# Nanobody mutations against a CdiI immunity protein

The target was a CdiI immunity protein domain-containing protein from Pseudomonadota.

Target sequence: MQKHTLDKQVNAYLELNQFYSILDPSNFVNGIFSSALAEWDGDYEMQLHTVKKQFNAALEFFQYENSCIPKEVLDGIRTRAFAEWPDDYDMQLHTLNKQVAAWLSLNS

Starting nanobody, numbered sequentially along the chain: QVKLQQSGGGLVQPGGSLRLSCAASESISGAIYIGWYRQAPGNQRELVATIIFGRITNYADSVKGRFTISRDNAKNTVYLQMNNLEPGDTAVYYCNLLYSDIDGPLKVYWGQGTQVTVSS

Co-folded model of the target and the binder:
């Protein structure tokens, strides 16, 4: 392993530990970490990348607003996406975007 | 760098109410984690309330039903509404924000602390 690549793995490990030391556990946070660790065993850079990607997807998923869609329709889309893709916020967000686009296309 | 400016603490009688504020110098809509912590003398800092992913709230058992965390993204401000205060709520309260950019390091910011004193 090159020195540059080793430094990146060490930095990723330290940053993951910073997350653990700051965040109190919740089912949402723990699910994201557990999935990343299981998917990328031994690869701290990919674990960190996956965690950051899932956090940002979750942030966008839960904060999504669109005044062009009735609230009850958007809430239904969100609930079904959450139930379809447990602990996979990338897929939840992807599903939400697809269903919103489909609904808007059919109701234009 | 985000700066967090806290306000709203003070002295209050048991059963009283206070609202703590934590104003950020930048947008809070990008914060994946917003937290309120407290530390009484001789104790470890403990979690009080959180907003994660901008929407999901959690509370310590000791404050459930009495405290409410909220935010106003337009004002870049996080709030902790504290009702039915008890002497055991006496502590320095800290807000924190966590930002996670996909391509950058994790960024953690803490407020300066606000004293809350509940005294008969």
């Amino acid at each position: 392993m090159q020195k540059h690549t080793l430094d990146k793995q060490v930095n990723a490990y330290l940053e993951l530990n910073q997350f653990y030391s700051i965040l109190d556990p919740s089912n949402f946070v723990n699910g994201i970490f557990s999935s990343a660790l299981a998917e990328w065993d031994g690869d701290y850079e990919m674990q960190l990348h996956t965690v950051k990607k899932q956090f940002n997807a979750a942030l966008e998923f839960f904060q999504y607003e669109n005044s062009c869609i009735p609230k009850e329709v958007l809430d239904g889309i969100r609930t079904r996406a959450f139930a379809e893709w447990p602990d996979d916020y990338d897929m939840q967000l992807h599903t939400l975007n697809k269903q919103v686009a489909a609904w808007l296309s059919l109701n234009s | 760098q985000v700066k967090l400016q806290q306000s709203g603490g003070g002295l209050v009688q048991p059963g009283g109410s206070l609202r703590l504020s934590c104003a950020a110098s930048e947008s809070i809509s990008g914060a994946i984690y917003i937290g309120w912590y407290r530390q009484a003398p001789g104790n470890q800092r403990e979690l009080v309330a959180t907003i994660i992913f901008g929407r999901i709230t959690n509370y310590a058992d000791s404050v459930k039903g009495r405290f409410t965390i909220s935010r106003d993204n337009a004002k870049n401000t996080v709030y902790l509404q504290m009702n039915n205060l008890e002497p055991g709520d006496t502590a320095v309260y800290y807000c924190n924000l966590l930002y996670s950019d996909i391509d950058g390091p994790l960024k953690v910011y803490w407020g300066q602390g606000t004293q809350v004193t509940v005294s008969s």

All structures and effects on binding described here came from computation, and none was measured.

## Step 1: G54→I and D101→L

G54 in CDR2 grazed the target's L59 and Q63, while D101 in CDR3 grazed its K52 and N56. The pair was predicted to be damaging. I54 packed against L59 and Q63, but the nanobody's R71 lost its hydrogen bond to Q63, perhaps through crowding. L101 remained peripheral.

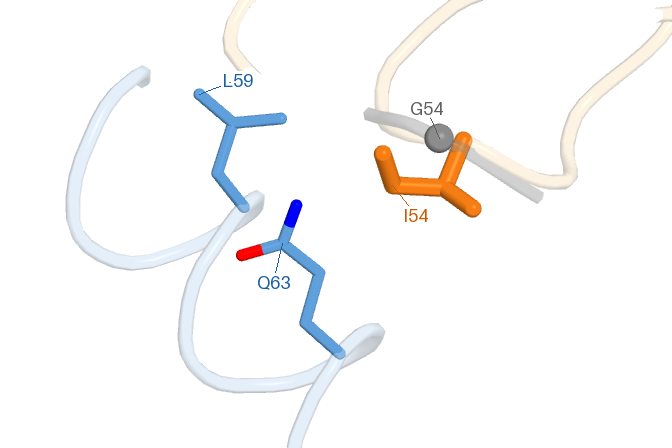
G54→I beside target L59 and Q63, with the old side chain gray, the new one orange and target residues blue. Throughout, dashed lines are the polar contacts of just the one model drawn; the text counts only contacts that most of the models share.

## Step 2: F53→I and V108→L

F53 in CDR2 lay against the target's F28, I32, F55, A58 and F62, and V108 in CDR3 against its I22. The calculation favored the pair, which became the running best. I53 gave up target I32 and F55 but reached L59, while L108 only brushed I22. Nanobody T50 and N73 gained hydrogen bonds to target D24 and Q63, though Y37 lost its bond to the target's backbone. A small overall shift may have mattered more than either side chain.

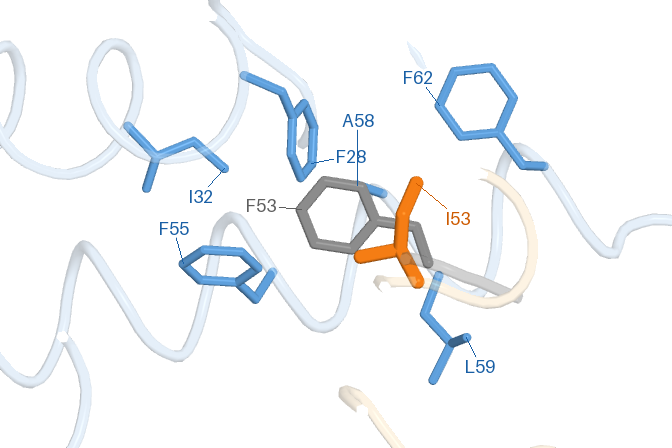
F53→I among target F28, I32, F55, A58, L59 and F62.

## Step 3: N58→R and S100→R

N58 in CDR2 hydrogen-bonded to the target's D24, and S100 in CDR3 made a backbone hydrogen bond with its N56. The predicted effect was strongly negative, with no reliable binding pose. Either arginine may have been too long for its site.

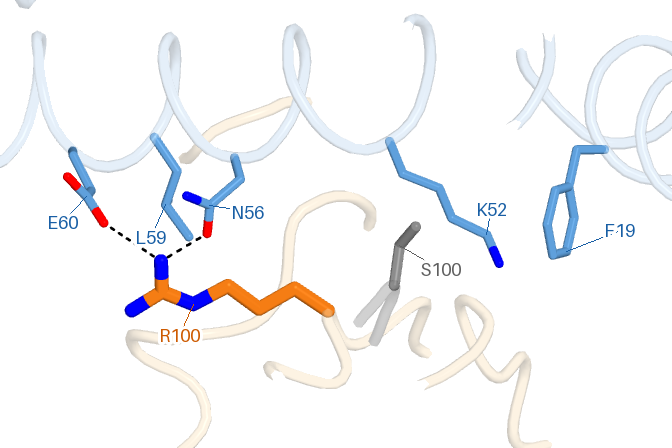
S100→R near target F19, K52, N56, L59 and E60.

## Step 4: A31→M

A31 in CDR1 made only glancing contact with the target's L59. Methionine was predicted to diminish binding. It reached L59 no better, and the contacts left the loss unexplained.

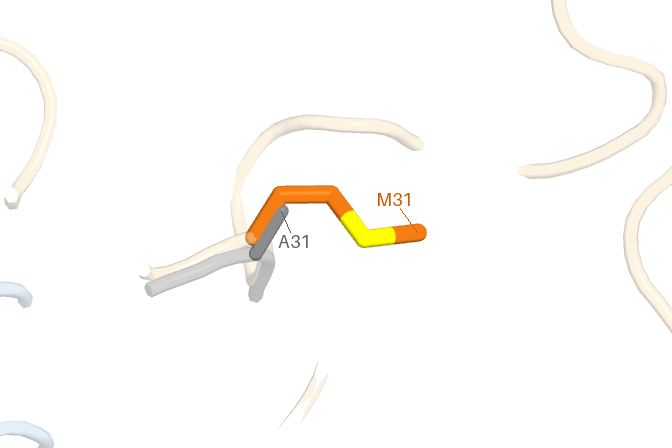
A31→M, with no target residue close enough to draw.

## Step 5: D101→S

The nanobody's D101 lay at the fringe of the target's K52. Serine was predicted to be tolerated, and the running best stayed unchanged. S101 merely brushed K52 and N56, suggesting that the acidic side chain had contributed little.

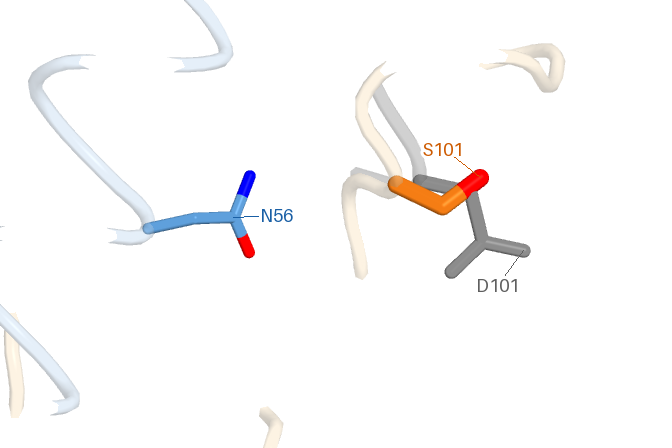
D101→S beside target N56.

## Step 6: S100→K and I102→L

In CDR3, S100 had its backbone bond with the target's N56, and I102 rested on its H49 and K53. The calculation heavily disfavored the pair and could not place the nanobody with confidence. A long, positive residue at 100 had again accompanied a lost pose, although the leucine could have contributed.

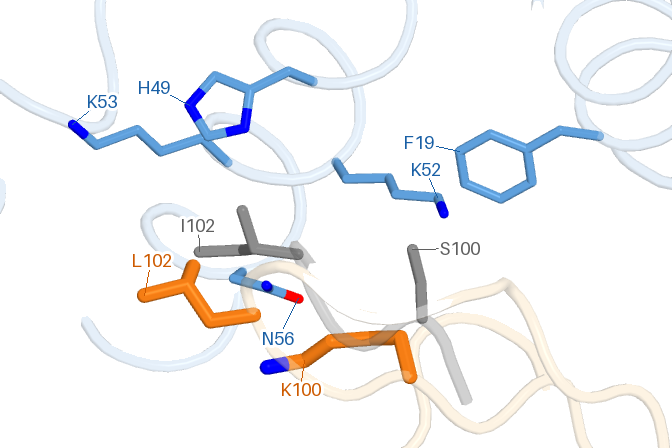
I102→L and S100→K near target F19, H49, K52, K53 and N56.

## Step 7: L98→F and L106→W

In CDR3, L98 packed against the target's F19 and I22. L106 covered its E15, Q18 and F19 and made a backbone hydrogen bond with E15. The predicted effect was negative. F98 kept the same partners, whereas W106 traded F19 for I22 and lost the bond. The rings probably fitted this helix face less well than the leucines.

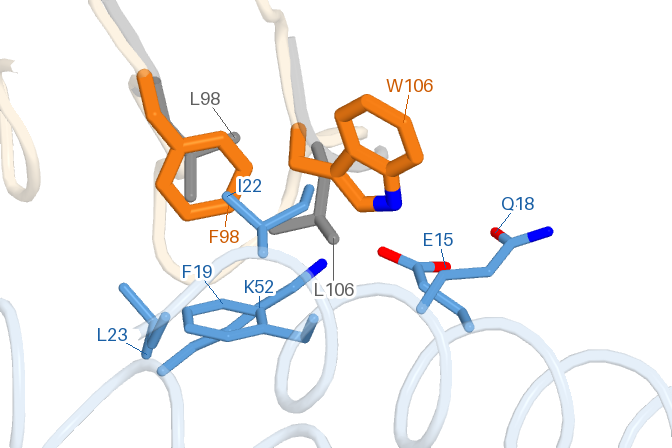
L106→W and L98→F against target E15, Q18, F19, I22, L23 and K52.

## Step 8: I32→L and D101→G

The nanobody's I32, in CDR1, touched the target's F55, N56 and L59, while D101 skimmed its K52. Predicted binding hardly moved, and neither mutation was kept. L32 added contact with target F19, but nanobody N73 lost its bond to Q63, possibly offsetting the gain. G101 stayed marginal.

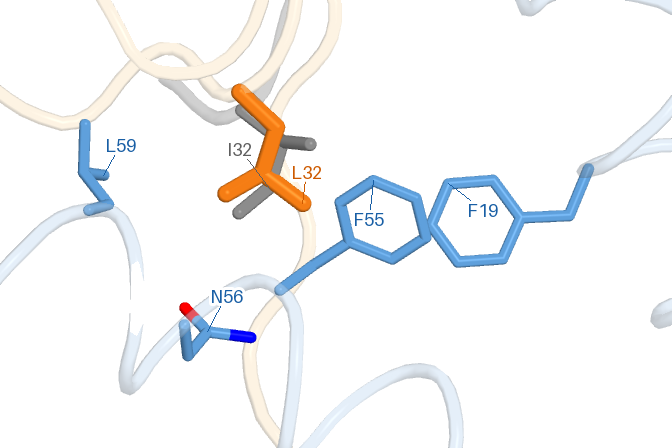
I32→L among target F19, F55, N56 and L59.

## Step 9: S29→L and P105→Y

S29 in CDR1 made a backbone hydrogen bond with the target's Q63, and P105 in CDR3 lightly touched its E15 and K52. The pair was predicted to be severely damaging, leaving no credible pose. Added bulk or the loss of proline's rigidity might have distorted a loop.

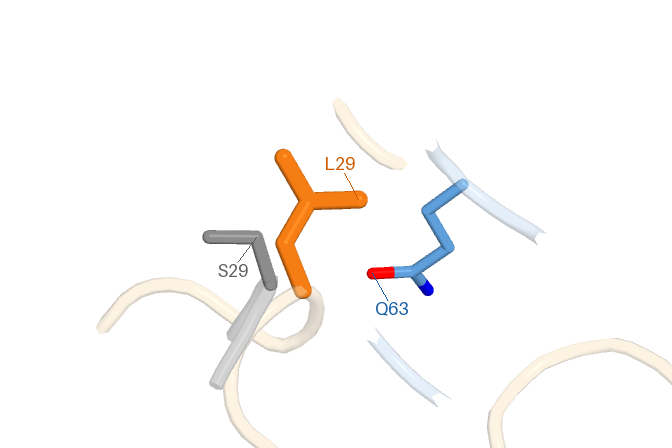
S29→L beside target Q63.

## Step 10: R55→D and S100→Q

R55 in CDR2 lay along the target's F62, and S100 in CDR3 bonded through the backbone with its N56. The pair was predicted to diminish binding sharply, and no dependable pose emerged. Glutamine is neutral, so size may have been the recurring problem at 100, but the charge reversal at 55 was also a candidate.

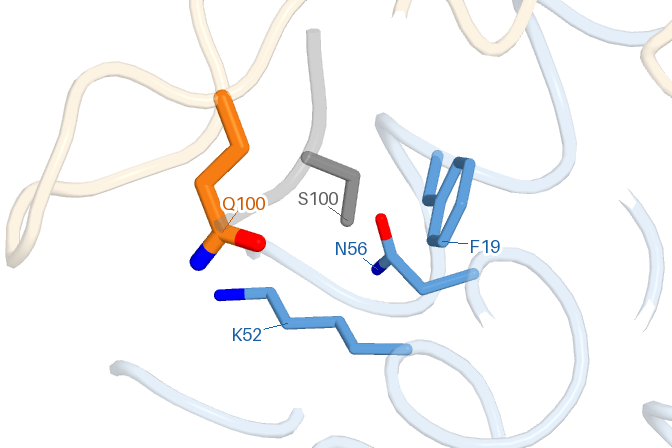
S100→Q laid onto the earlier design's pose, near target F19, K52 and N56.

## Step 11: L98→Y

The nanobody's L98 sat against the target's F19 and I22. Tyrosine was strongly disfavored by the calculation. It kept both partners, while nanobody L106 shifted from target Q18 toward K52. Taken with the earlier phenylalanine, this suggested that a ring at 98 disturbs neighboring packing, and the hydroxyl may have been poorly suited to the nonpolar site.

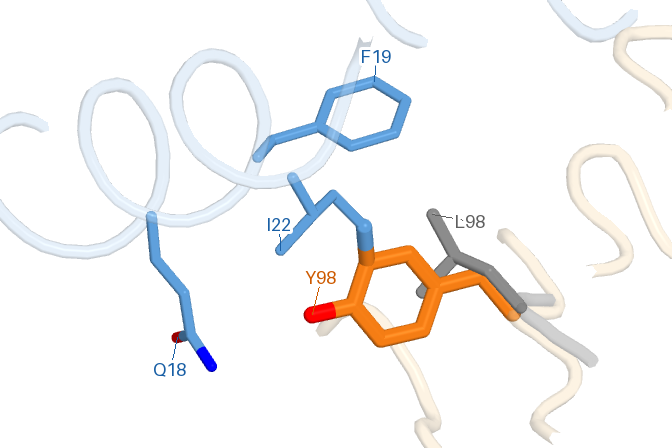
L98→Y against target Q18, F19 and I22.

## Step 12: G104→E

G104 in CDR3 made a backbone hydrogen bond with the target's K52. Glutamate was predicted to be advantageous and joined the running best. The bond persisted, and nanobody S100 now packed against target F19. No salt bridge appeared, so the benefit may have come from a stiffer loop or longer-range attraction to the target's lysines.

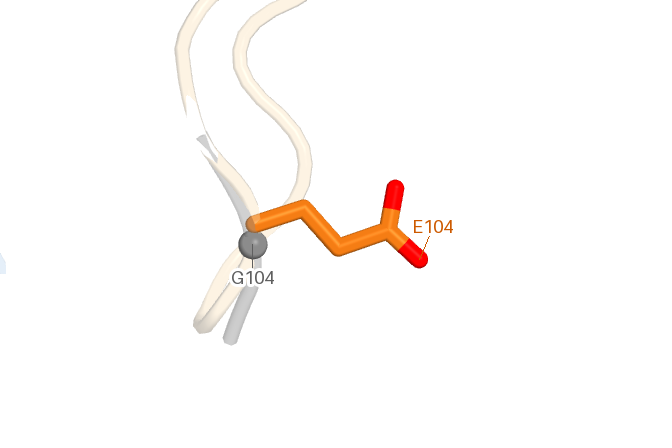
G104→E, with no target residue close enough to draw.

## Step 13: G30→Q and G54→T

G30 in CDR1 and G54 in CDR2 both skirted the target's L59. The predicted effect was negative. Q30 hydrogen-bonded to target Q63 and T54 packed against it, but nanobody N73 lost its bond there, I53 left L59 and S100 left F19. As in step 1, filling the space near Q63 seemed to displace existing contacts.

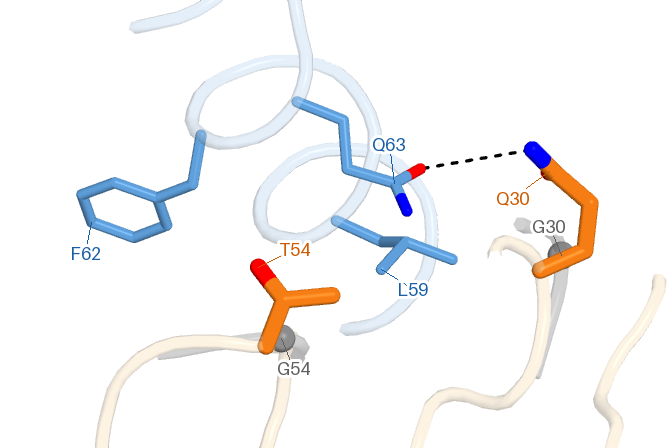
G54→T and G30→Q near target L59, F62 and Q63.

## Step 14: S100→K and L108→Y

The nanobody's S100 touched the target's F19 and kept its backbone bond with N56, while L108 rested on target I22. The calculation disfavored the pair by a wide margin and gave no trustworthy pose. Every enlargement at 100 had ended this way, pointing to limited room, though none was tested alone.

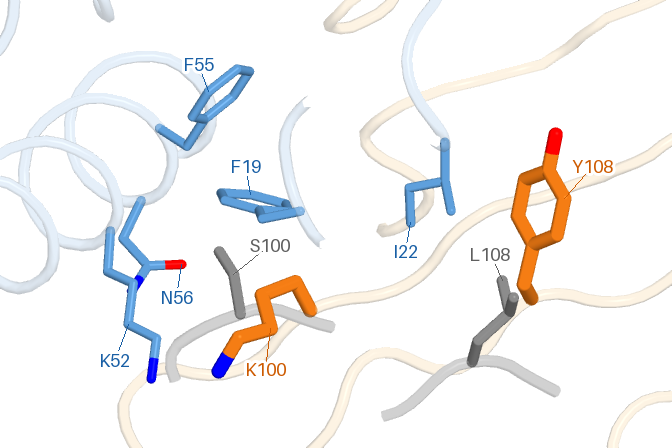
S100→K and L108→Y near target F19, I22, K52, F55 and N56.

## Step 15: L106→I

The nanobody's L106 covered the target's E15, Q18 and F19, with a backbone bond to E15. Isoleucine was predicted to be tolerated but was not carried forward. It preserved all these contacts, as might be expected of a similarly sized aliphatic residue.

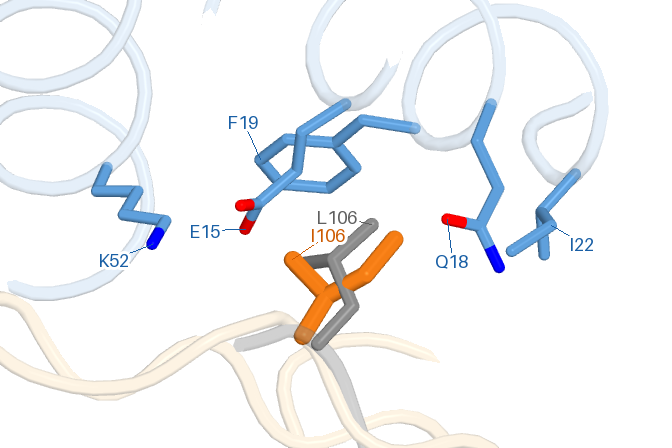
L106→I against target E15, Q18, F19, I22 and K52.

## Step 16: I53→F and N58→W

In CDR2, I53 now contacted the target's F28, F55, A58, L59 and F62, while N58 only grazed its D24. The pair was predicted to be damaging. F53 exchanged target F28 for I32, and W58 settled on target P25. Nanobody T50 lost its bond to D24 and I52 left F28, suggesting that the tryptophan may have nudged CDR2 aside.

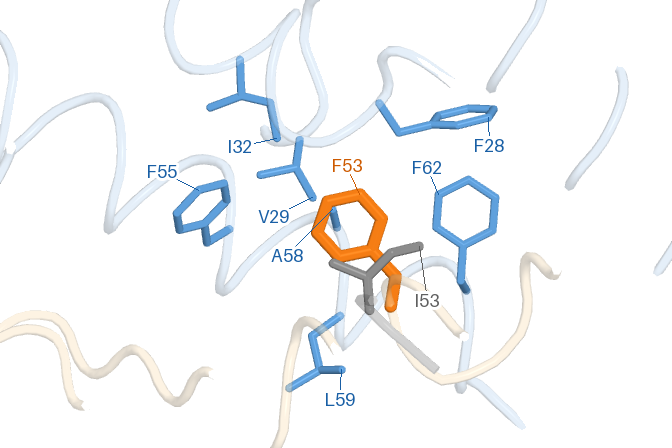
I53→F among target F28, V29, I32, F55, A58, L59 and F62.

## Step 17: I53→V and I56→G

The nanobody's I53 occupied the same hydrophobic patch, and I56, also in CDR2, lay on the target's F28. The calculation disfavored the pair. V53 no longer reached target F28 or F62, G56 made no lasting contact, and nanobody R55 came off F62. The smaller residues probably left these aromatic rings poorly covered.

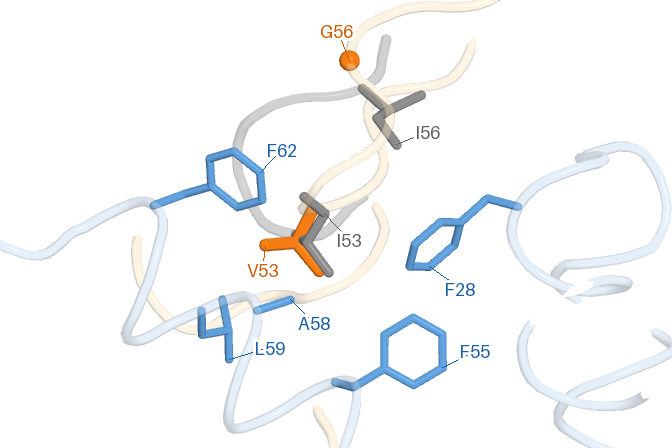
I53→V and I56→G near target F28, F55, A58, L59 and F62.

## Step 18: I52→L and I53→F

In CDR2, I52 touched the target's F28 and F55, and I53 its F28, F55, A58, L59 and F62. The pair was predicted to boost binding and became the running best. L52 packed against target F28 and V29, F53 reached target I32, and nanobody Y33 gained hydrogen bonds to D24. Unlike in step 16, F28 stayed covered from position 52 when F53 moved off it, so the ring's value probably depended on its neighbors.

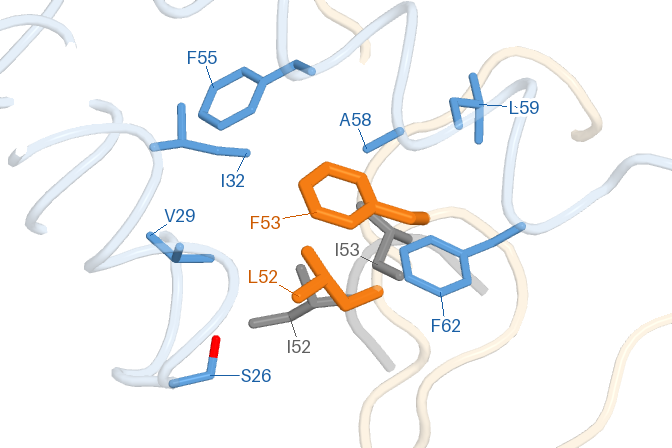
I53→F and I52→L near target S26, V29, I32, F55, A58, L59 and F62.

## What the target wants from a binder

The best design overall carried I52→L, G104→E and V108→L, with F53 restored, and was predicted to bind far better than the start, in a confidently modelled pose.

Final sequence: QVKLQQSGGGLVQPGGSLRLSCAASESISGAIYIGWYRQAPGNQRELVATILFGRITNYADSVKGRFTISRDNAKNTVYLQMNNLEPGDTAVYYCNLLYSDIDEPLKLYWGQGTQVTVSS

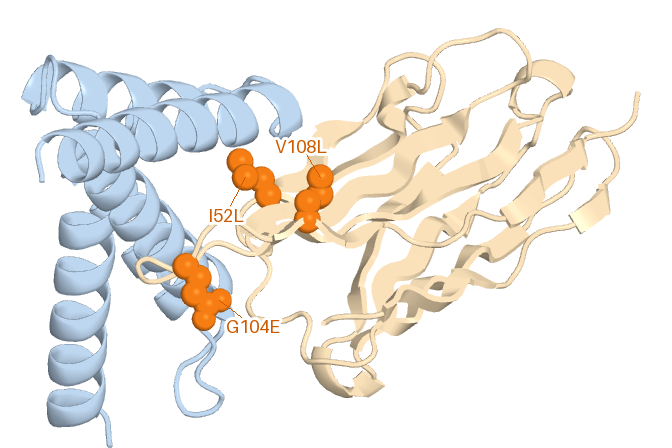
The final complex, with the target pale blue, the nanobody pale orange and side chains that differ from the start as orange spheres.

The predictions favored covering two hydrophobic areas. Against the target's F28, V29, I32, F55, A58, L59 and F62, they favored substantial nonpolar side chains in CDR2: L52, F53 and I56, supported by CDR1's I32. Isoleucine also served at 53, depending on its neighbors. Against the target's F19 and I22, they favored aliphatic CDR3 residues, with leucine at 98 and 108 and leucine or isoleucine at 106.

Polar contacts bordered these areas in the final model. Nanobody Y33 and N58 bonded to target D24, and S29 and R71 to Q63. R55 formed salt bridges with target E65 and D75, despite lying near its positive K71 and R78. CDR3 made backbone bonds with target E15 and K52, and glutamate was favored over glycine at 104, while 101 accepted serine or glycine.

The calculations argued against rings at nanobody position 98, most clearly tyrosine, and against methionine at 31. On evidence from paired mutations only, they also disfavored enlarging S100 or G54, placing tryptophan at 58 or 106, and shrinking 53 and 56 together.